The target is the UPF0102 protein CODIS_00140 from Gammaproteobacteria.

Target sequence: MIAKHLEYGQQAEQQALDFLQSRGLRLQERNFRCKTGEIDLVMRDAGTLVFVEVRFRQSNDFGRALETVTASKQRKLLATANRYIQMKRIDSACRFDIVALNGSGSTPMEWIKNAIQIAW

Starting minibinder sequence: EDVEEKIVKVKKAKDLVDAVDILIEYFKKLAKKSKKPRVILTMIVPESGGRYWILRMERKGKFATLSFQIKKEQ

Computed backbone of the complex, before any changes:
């Protein structure tokens, strides 16, 4: 069970990277970590720096629990992105994207640009 | 389609997280007042070192989306 979760996460991250590269984005950094959190992929879309969150959807975990964790994770992503920007002295446009993959069936990939979602 | 758009300048934010918190507060007020299906708020926030953030929030169905850009003053 635990080993399968790690394998799915690594597969999902690689699939997202391959997909984004096929769409013309270039990899800058993978698995950036600092004390505030981590960012799965940091990419360049021409001159824009893109912070990518890769979501691996499991049929049983999709829904309420993911929404709660997503809200907390969004704040950590913002703090971590800010850290990256300061450390690397980034002066370019930045955005967050989400790439969501289904690991339990067919694997349609959903790419959501400019995605930090705030519920009403 | 009908769109409610607003641009605001804010004097200061501590960091990106603080800036987004301020943006959310302004956006909720604008979205509550608007009867239009689309609401867009652009917020300009000074940062240290001669830089500034341009934050943009747009209502999209049940959620708002966020995009942002850091720029350097010349």
């Amino acid at each position: 069970m635990i080993a399968k979760h790690l394998e799915y996460g690594q597969q999902a991250e690689q699939q997202a990277l391959d997909f984004l590269q096929s769409r013309g984005l270039r990899l800058q950094e993978r698995n950036f970590r600092c004390k505030t959190g981590e960012i799965d992929l940091v990419m360049r879309d021409a001159g824009t720096l893109v912070f990518v969150e890769v979501r691996f959807r499991q049929s049983n975990d999709f829904g309420r629990a993911l929404e709660t964790v997503t809200a907390s994770k969004q704040r950590k992503l913002l703090a971590t992105a800010n850290r990256y920007i300061q450390m690397k002295r980034i002066d370019s446009a930045c955005r967050f994207d989400i790439v969501a993959l289904n690991g339990s069936g067919s694997t349609p990939m959903e790419w959501i640009k400019n995605a930090i979602q705030i519920a009403w | 389609e009908d769109v409610e758009e607003k641009i605001v300048k804010v004097k200061k934010a501590k960091d990106l997280v603080d800036a987004v918190d301020i943006l959310i507060e302004y956006f909720k007020k604008l979205a509550k007042k608007s009867k239009k299906p689309r609401v867009i708020l652009t917020m300009i926030v000074p940062e240290s070192g001669g830089r500034y953030w341009i934050l943009r929030m747009e209502r999209k169905g049940k959620f708002a989306t966020l995009s942002f850009q850091i720029k350097k003053e010349q």

Nothing here was measured at the bench; every structure and every effect on binding is a model's prediction.

## Candidate 1: Y52L+I70V

The binder's Y52 sits in a loop with no lasting target contact, while I70, on strand 4, rests against the target's D91. This variant's predicted affinity rises above that of the starting design.

V70 now packs against target I85 and makes a backbone hydrogen bond with target S92, whereas L52 stays out of the interface. Elsewhere, binder K62 gains a backbone bond to target W120, and binder R51 trades its bond to target Q86 for one to target I90. The smaller valine may let the strand pair more neatly, though neither mutation is tested alone. Both carry forward in the current lead.

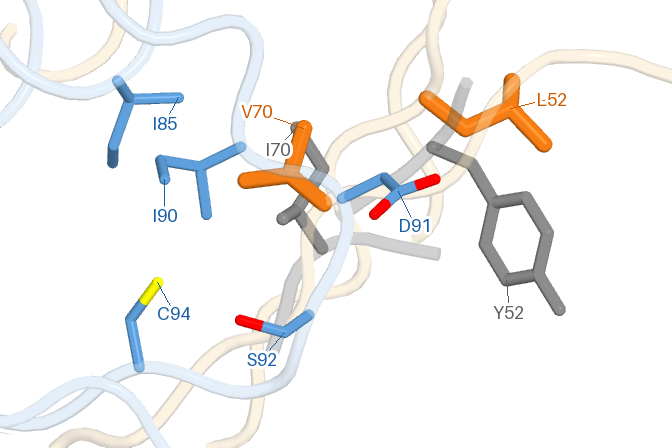
I70V and Y52L with target I85, D91 and S92, showing old side chains in gray, new ones in orange and target residues in blue. Dashes in these pictures mark polar contacts in a single prediction; only those that persist from model to model count as bonds in the text.

## Candidate 2: R51E+F68N

The binder's loop residue R51 hydrogen-bonds to the backbone of target I90. Its F68, on strand 4, lies against target I85, C94 and F96 and pairs with the C94 backbone. Predicted affinity for R51E+F68N is severely compromised.

The model can no longer place the binder reliably. A small polar asparagine is probably a poor substitute for a ring in that hydrophobic patch, but the charge reversal at 51 could also contribute.

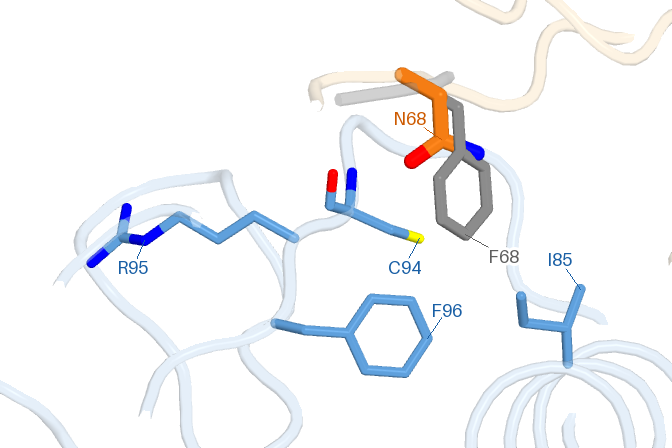
F68N laid onto the current lead's pose, with target I85, C94 and F96.

## Candidate 3: A31F

A31, on the binder's helix 1, touches target W120. With phenylalanine in its place, the binder is expected to hold the target about as before.

F31 makes no consistent contact, a reminder that putting a ring near a tryptophan does not ensure stacking. The current lead keeps alanine.

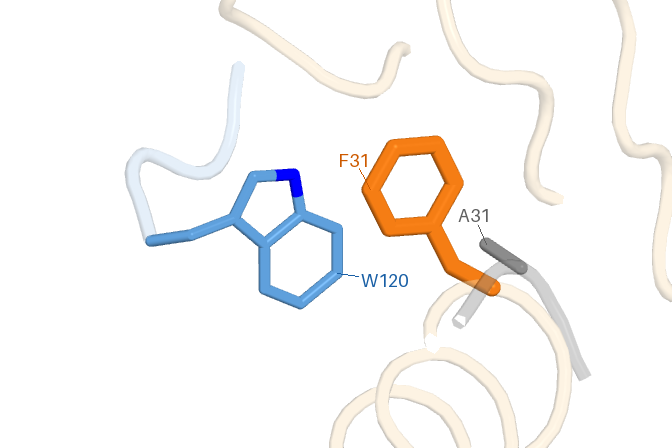
A31F with target W120.

## Candidate 4: R51L+V70N

Binder R51 bonds to the backbone of target I90, and binder V70 meets target I85 while pairing with target S92. For binding, R51L+V70N is predicted to be very harmful.

No dependable binding arrangement emerges. Leucine cannot make arginine's side-chain hydrogen bonds, and asparagine is more polar and less suited to a strand than valine. Either could explain the loss.

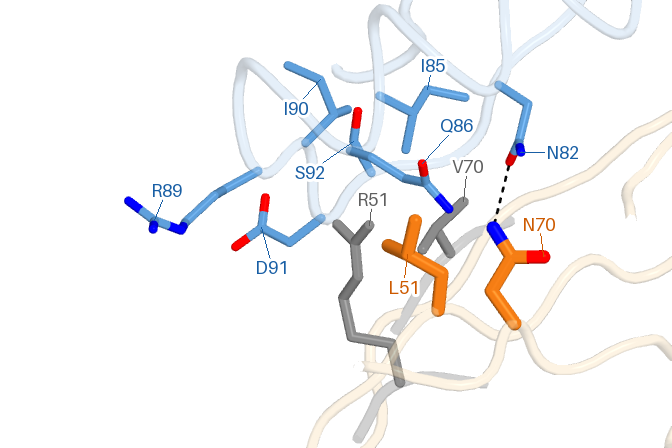
R51L and V70N with target I85, I90 and S92.

## Candidate 5: L16Y+F68M+V70A

L16, on the binder's helix 1, contacts target L78 and N82. Binder F68 and V70 share target I85, with F68 also covering target C94 and F96. In the model, this mutant looks like a long step backward.

Its placement on the target is uncertain. Methionine and alanine may cover the hydrophobic patch poorly while tyrosine crowds the helix contact, but these effects cannot be separated.

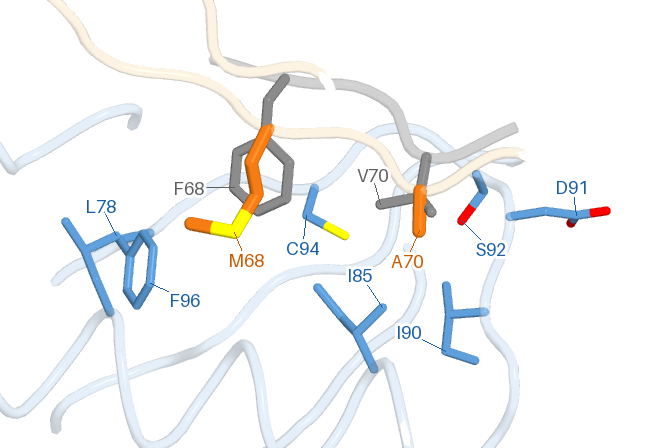
F68M and V70A with target I85, S92, C94 and F96.

## Candidate 6: L66R+F68I

On the binder's strand 4, L66 meets target I116 through both side chain and backbone, and F68 sits against target I85, C94 and F96. This variant's affinity is expected to sink far below that of the current lead.

The model finds no convincing complex. Arginine may bring charge into a nonpolar contact, and isoleucine, although hydrophobic, lacks the reach and flat face of phenylalanine.

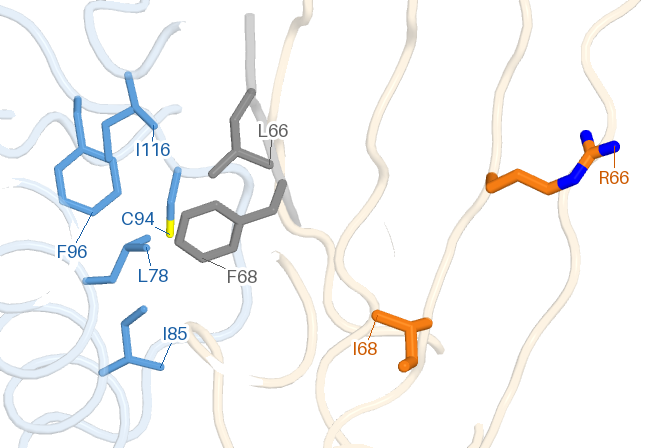
F68I and L66R laid onto the current lead's pose, with target I85, C94, F96 and I116.

## Candidate 7: Q69R

Q69, on the binder's strand 4, lies against target S92 and A93. Predicted affinity for Q69R is improved.

R69 touches the same residues, so its contacts do not explain the gain. This candidate becomes the current lead, and in its structure binder R51 faces target N82 and Q86.

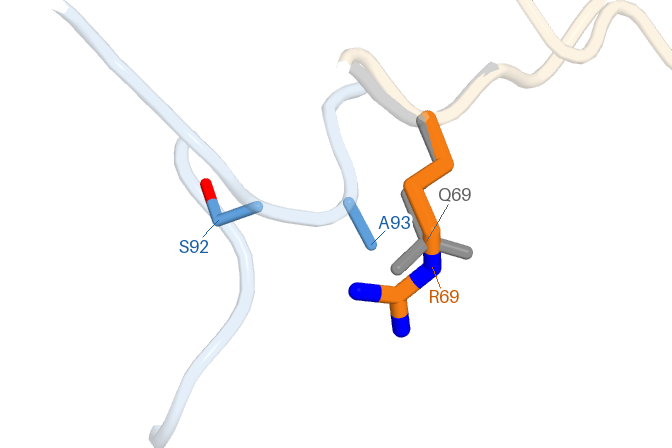
Q69R with target S92 and A93.

## Candidate 8: I24A+T65V

The binder's I24, on helix 1, contacts target I118, and its T65, on strand 4, contacts target N114 and Q117. With both mutations in place, the binder is predicted to bind much more loosely.

A24 only grazes target I118, and V65 keeps just target N114. The binder shifts, losing contacts with target Q86 and A119 and the backbone bond to target W120. Lost bulk at 24 or the missing hydroxyl at 65 might unsettle it.

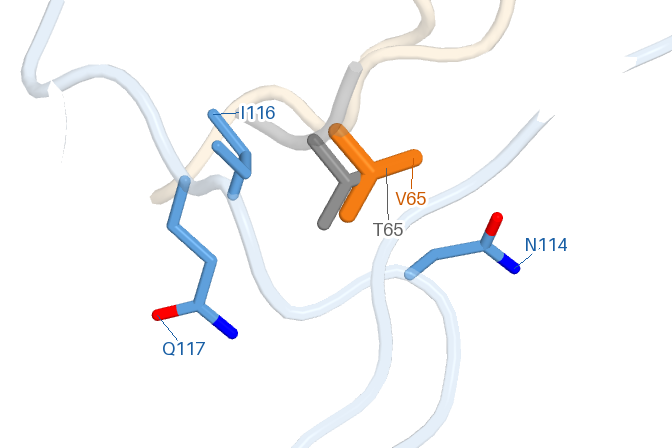
T65V with target N114, I116 and Q117.

## Candidate 9: V20S

V20 projects from the binder's helix 1 onto target L78. The model finds V20S very harmful to binding.

No trustworthy pose remains to inspect. Because the mutation comes alone, the loss belongs to this position, probably because a small polar serine cannot cover the target's leucine as valine does.

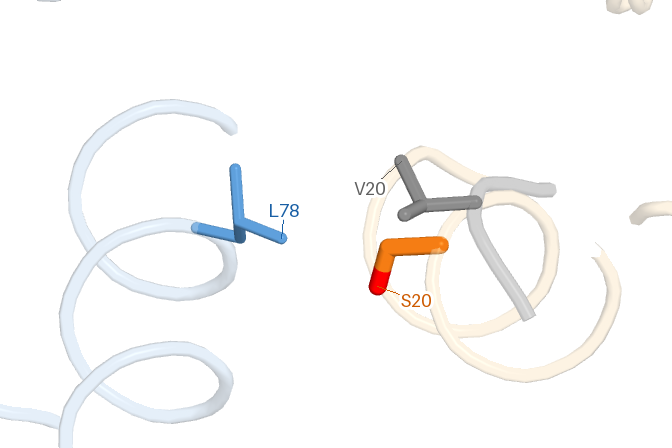
V20S with target L78.

## Candidate 10: A19L+I24S+M43E

Of these binder residues, only I24 has a steady partner, target I118. A19 lies on helix 1 and M43 on strand 2. As modelled, the mutant looks like a major step backward.

S24 scarcely reaches target I118, and L19 and E43 stay off the interface. Binder R51 loses a hydrogen bond to target N82, and binder T65 leaves target Q117. Weaker packing at 24 is one possible cause, but added bulk at 19 or charge at 43 could also disturb the binder's own fold.

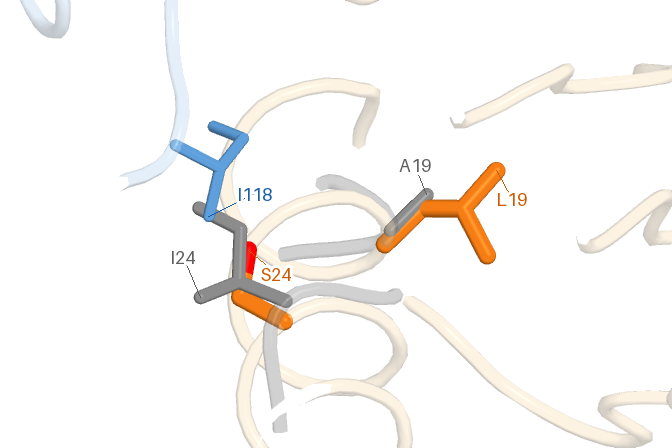
I24S and A19L with target I118.

## Candidate 11: R51W+A64L+F68W

Binder R51 bonds to target N82 and touches target Q86. On strand 4, A64 pairs with the backbone of target I118, and F68 covers target I85, C94 and F96. The variant's computed affinity falls far below that of the current lead.

W68 keeps those partners and adds target F51, L78 and R95, but W51 and L64 make only glancing contacts. The binder moves: its V17 gains target R75, its W53 and M57 lose their packing, and the backbone bonds to target I118 and W120 disappear. The combined bulk probably pries part of the strand away, so a richer local contact need not mean a better interface.

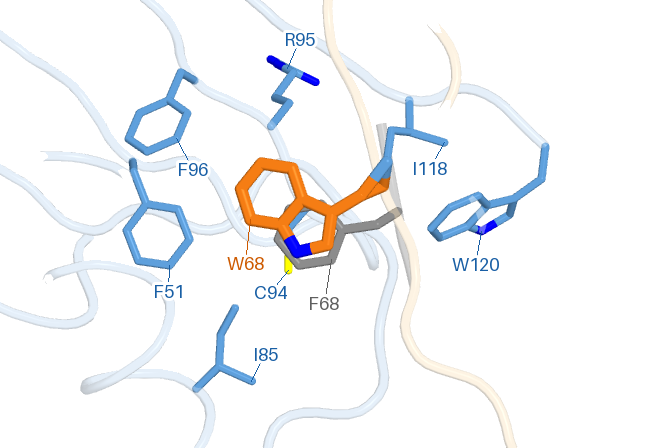
F68W with target F51, I85, C94, R95 and F96.

## Candidate 12: F63T+R69Q

On the binder's strand 4, F63 rests on target Q117 and A119, and R69 on target S92 and A93. Predicted affinity for this pair is compromised.

T63 only brushes the target, while Q69 keeps the same partners. Binder R51 swings from target N82 and Q86 to target I90, which binder V70 stops touching. The loss may reflect the missing ring, the reversal of the earlier gain at 69, or both.

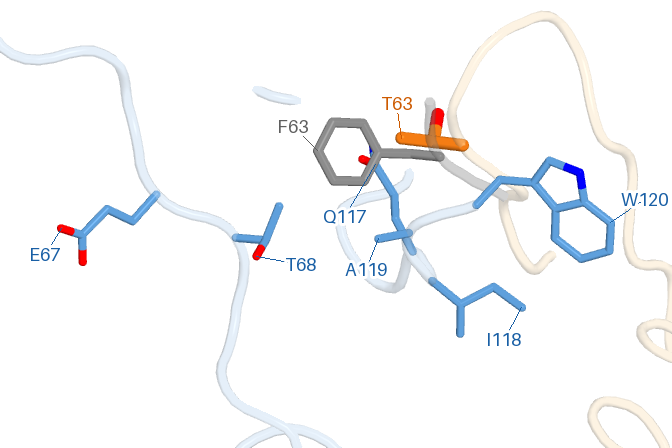
F63T with target Q117, I118, A119 and W120.

## Candidate 13: F27Y+R51G+A64H

The binder's F27, on helix 1, contacts target W120. Its R51 engages target N82 and Q86, and its A64 pairs with target I118. Once these mutations are made, the binder is expected to bind far more loosely.

The model cannot settle on a placement. Histidine may crowd position 64, as leucine may have in candidate 11. However, both candidates also remove R51, and the new hydroxyl at 27 is another suspect.

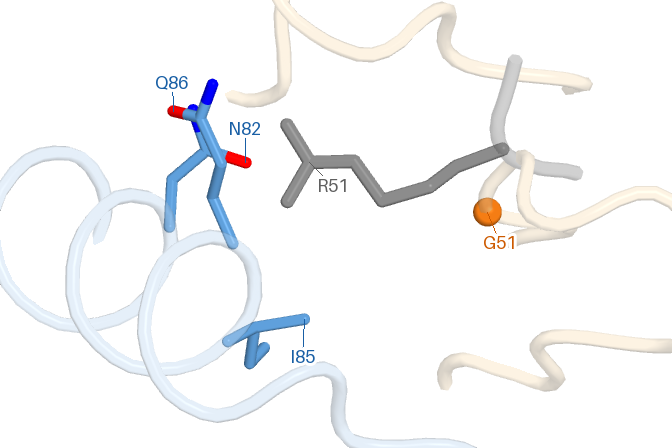
R51G laid onto the current lead's pose, with target N82, I85 and Q86.

## Candidate 14: I24S+S48I+M57L

The binder's I24 and its strand 3 residue M57 both touch target I118, while its loop residue S48 has no regular partner. For binding, this combination is predicted to be beneficial.

L57 maintains the packing on target I118, S24 hardly reaches it, and I48 skims target N82 and Q86. Hydrogen bonds appear from binder L16, R51 and K72 to target N82, I90 and D91, respectively. R51 gives up its previous partners, and binder K62 loses its bond to target W120.

I24S also appears in candidate 10, so its company evidently matters. Perhaps leucine at 57 makes bulk at 24 dispensable, though no mutation is isolated. All three enter the current lead.

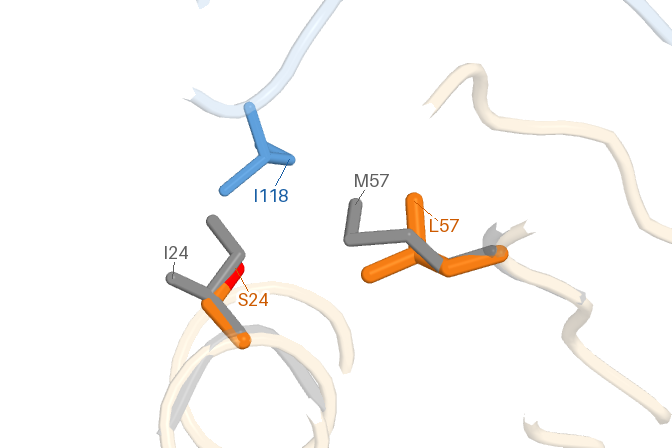
M57L and I24S with target I118.

## Candidate 15: I7K+E73L

I7, on the binder's strand 1, has no stable target contact, and its loop residue E73 just grazes target R89. In the prediction, this mutant looks like a wash.

Neither new side chain engages the target. Binder R51 gains a bond to the backbone of target R89, while binder K72 loses its bond to target D91. Both mutated positions seem peripheral, and neither mutation is kept.

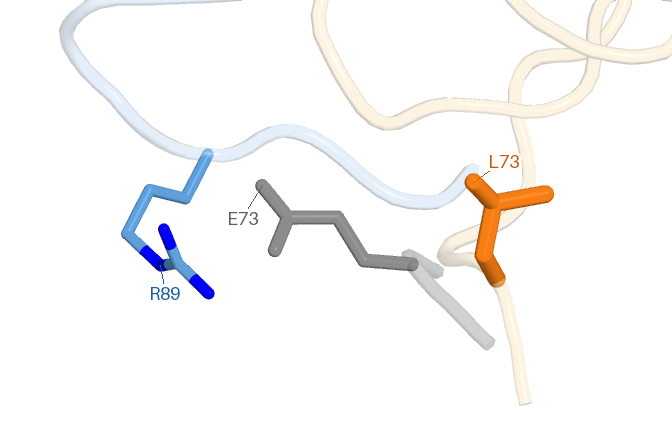
E73L with target R89.

## Candidate 16: S67N+R69Q

On the binder's strand 4, S67 lightly touches target C94 and N114, and R69 contacts target S92 and A93. The variant's predicted affinity stays about level with that of the current lead.

N67 remains a marginal contact, Q69 retains only target A93, and binder K72 loses its bond to target D91. Arginine's earlier advantage may depend on the surrounding sequence, or N67 may offset its removal. The current lead stands.

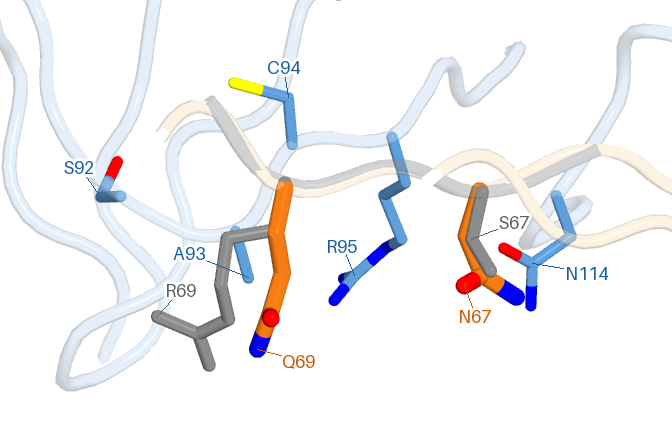
R69Q and S67N with target S92, A93, C94 and N114.

## Candidate 17: V20S

Binder V20 still rests on target L78, now alongside the mutations from candidate 14. Predicted affinity for V20S is compromised.

The loss is less severe than in candidate 9, and this time there is a pose to read, with S20 almost out of reach of target L78. Both results suggest that this spot needs nonpolar cover, and valine stays.

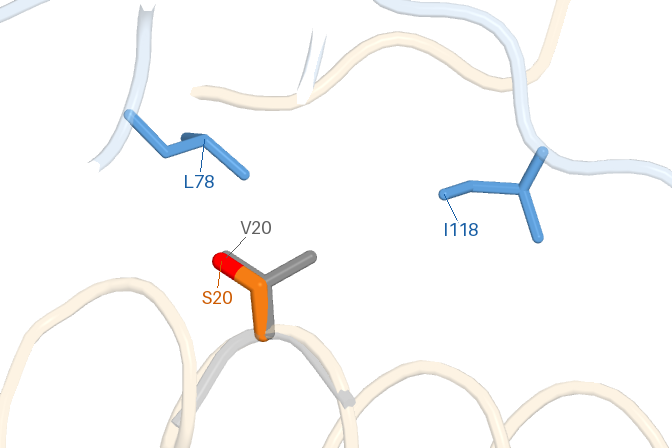
V20S with target L78 and I118.

## Candidate 18: F63K

In the current lead, binder F63 lies against target Q117. With lysine there, the binder is predicted to bind much as before.

K63 preserves the contact, perhaps because its long carbon chain can stand in for the ring, as the short threonine of candidate 12 seemingly cannot. The mutation is not carried forward.

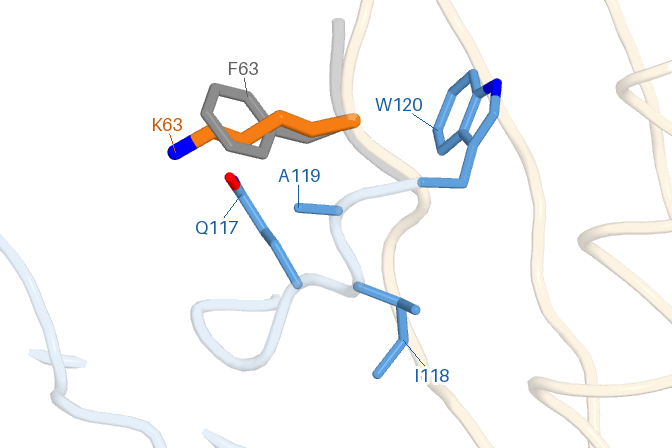
F63K with target Q117, I118, A119 and W120.

## The resulting design

The best design overall is candidate 14, which carries I24S+S48I+Y52L+M57L+Q69R+I70V. It is predicted to bind far better than the starting design, and its interface is modelled with confidence.

Final sequence: EDVEEKIVKVKKAKDLVDAVDILSEYFKKLAKKSKKPRVILTMIVPEIGGRLWILRLERKGKFATLSFRVKKEQ

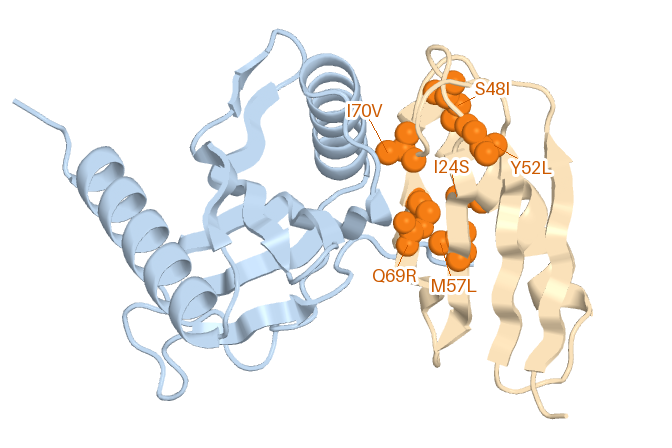
The whole final complex, with the target pale blue, the binder pale orange and side chains that differ from the start as orange spheres.

## What this target wants

The predictions favor a binder strand that pairs with the target's backbone, joining binder positions 64, 66, 68 and 70 to target I118, I116, C94 and S92. Its preferred side chains are a small alanine at 64, leucine at 66, phenylalanine at 68 against target I85, C94 and F96, and valine at 70, although all this evidence comes from combined mutations. Arginine at 69 helps in one setting, and 63 accepts phenylalanine or lysine.

On the binder's helix, the clearest preference is a nonpolar residue at 20 against target L78. Binder L16 and V17 extend that patch, D21 forms a salt bridge with target R75, and F27 and A31 meet target W120. From strand 3, binder W53 and L57 cover target I85 and I118. Most of these contacts are never tested individually. Binder R51 supplies hydrogen bonds to varying partners, and every candidate replacing it fares far worse, always with other mutations present.

The predictions argue against serine at 20, against polar or charged replacements for the strand's hydrophobic side chains, and against added bulk that disrupts the backbone pairing.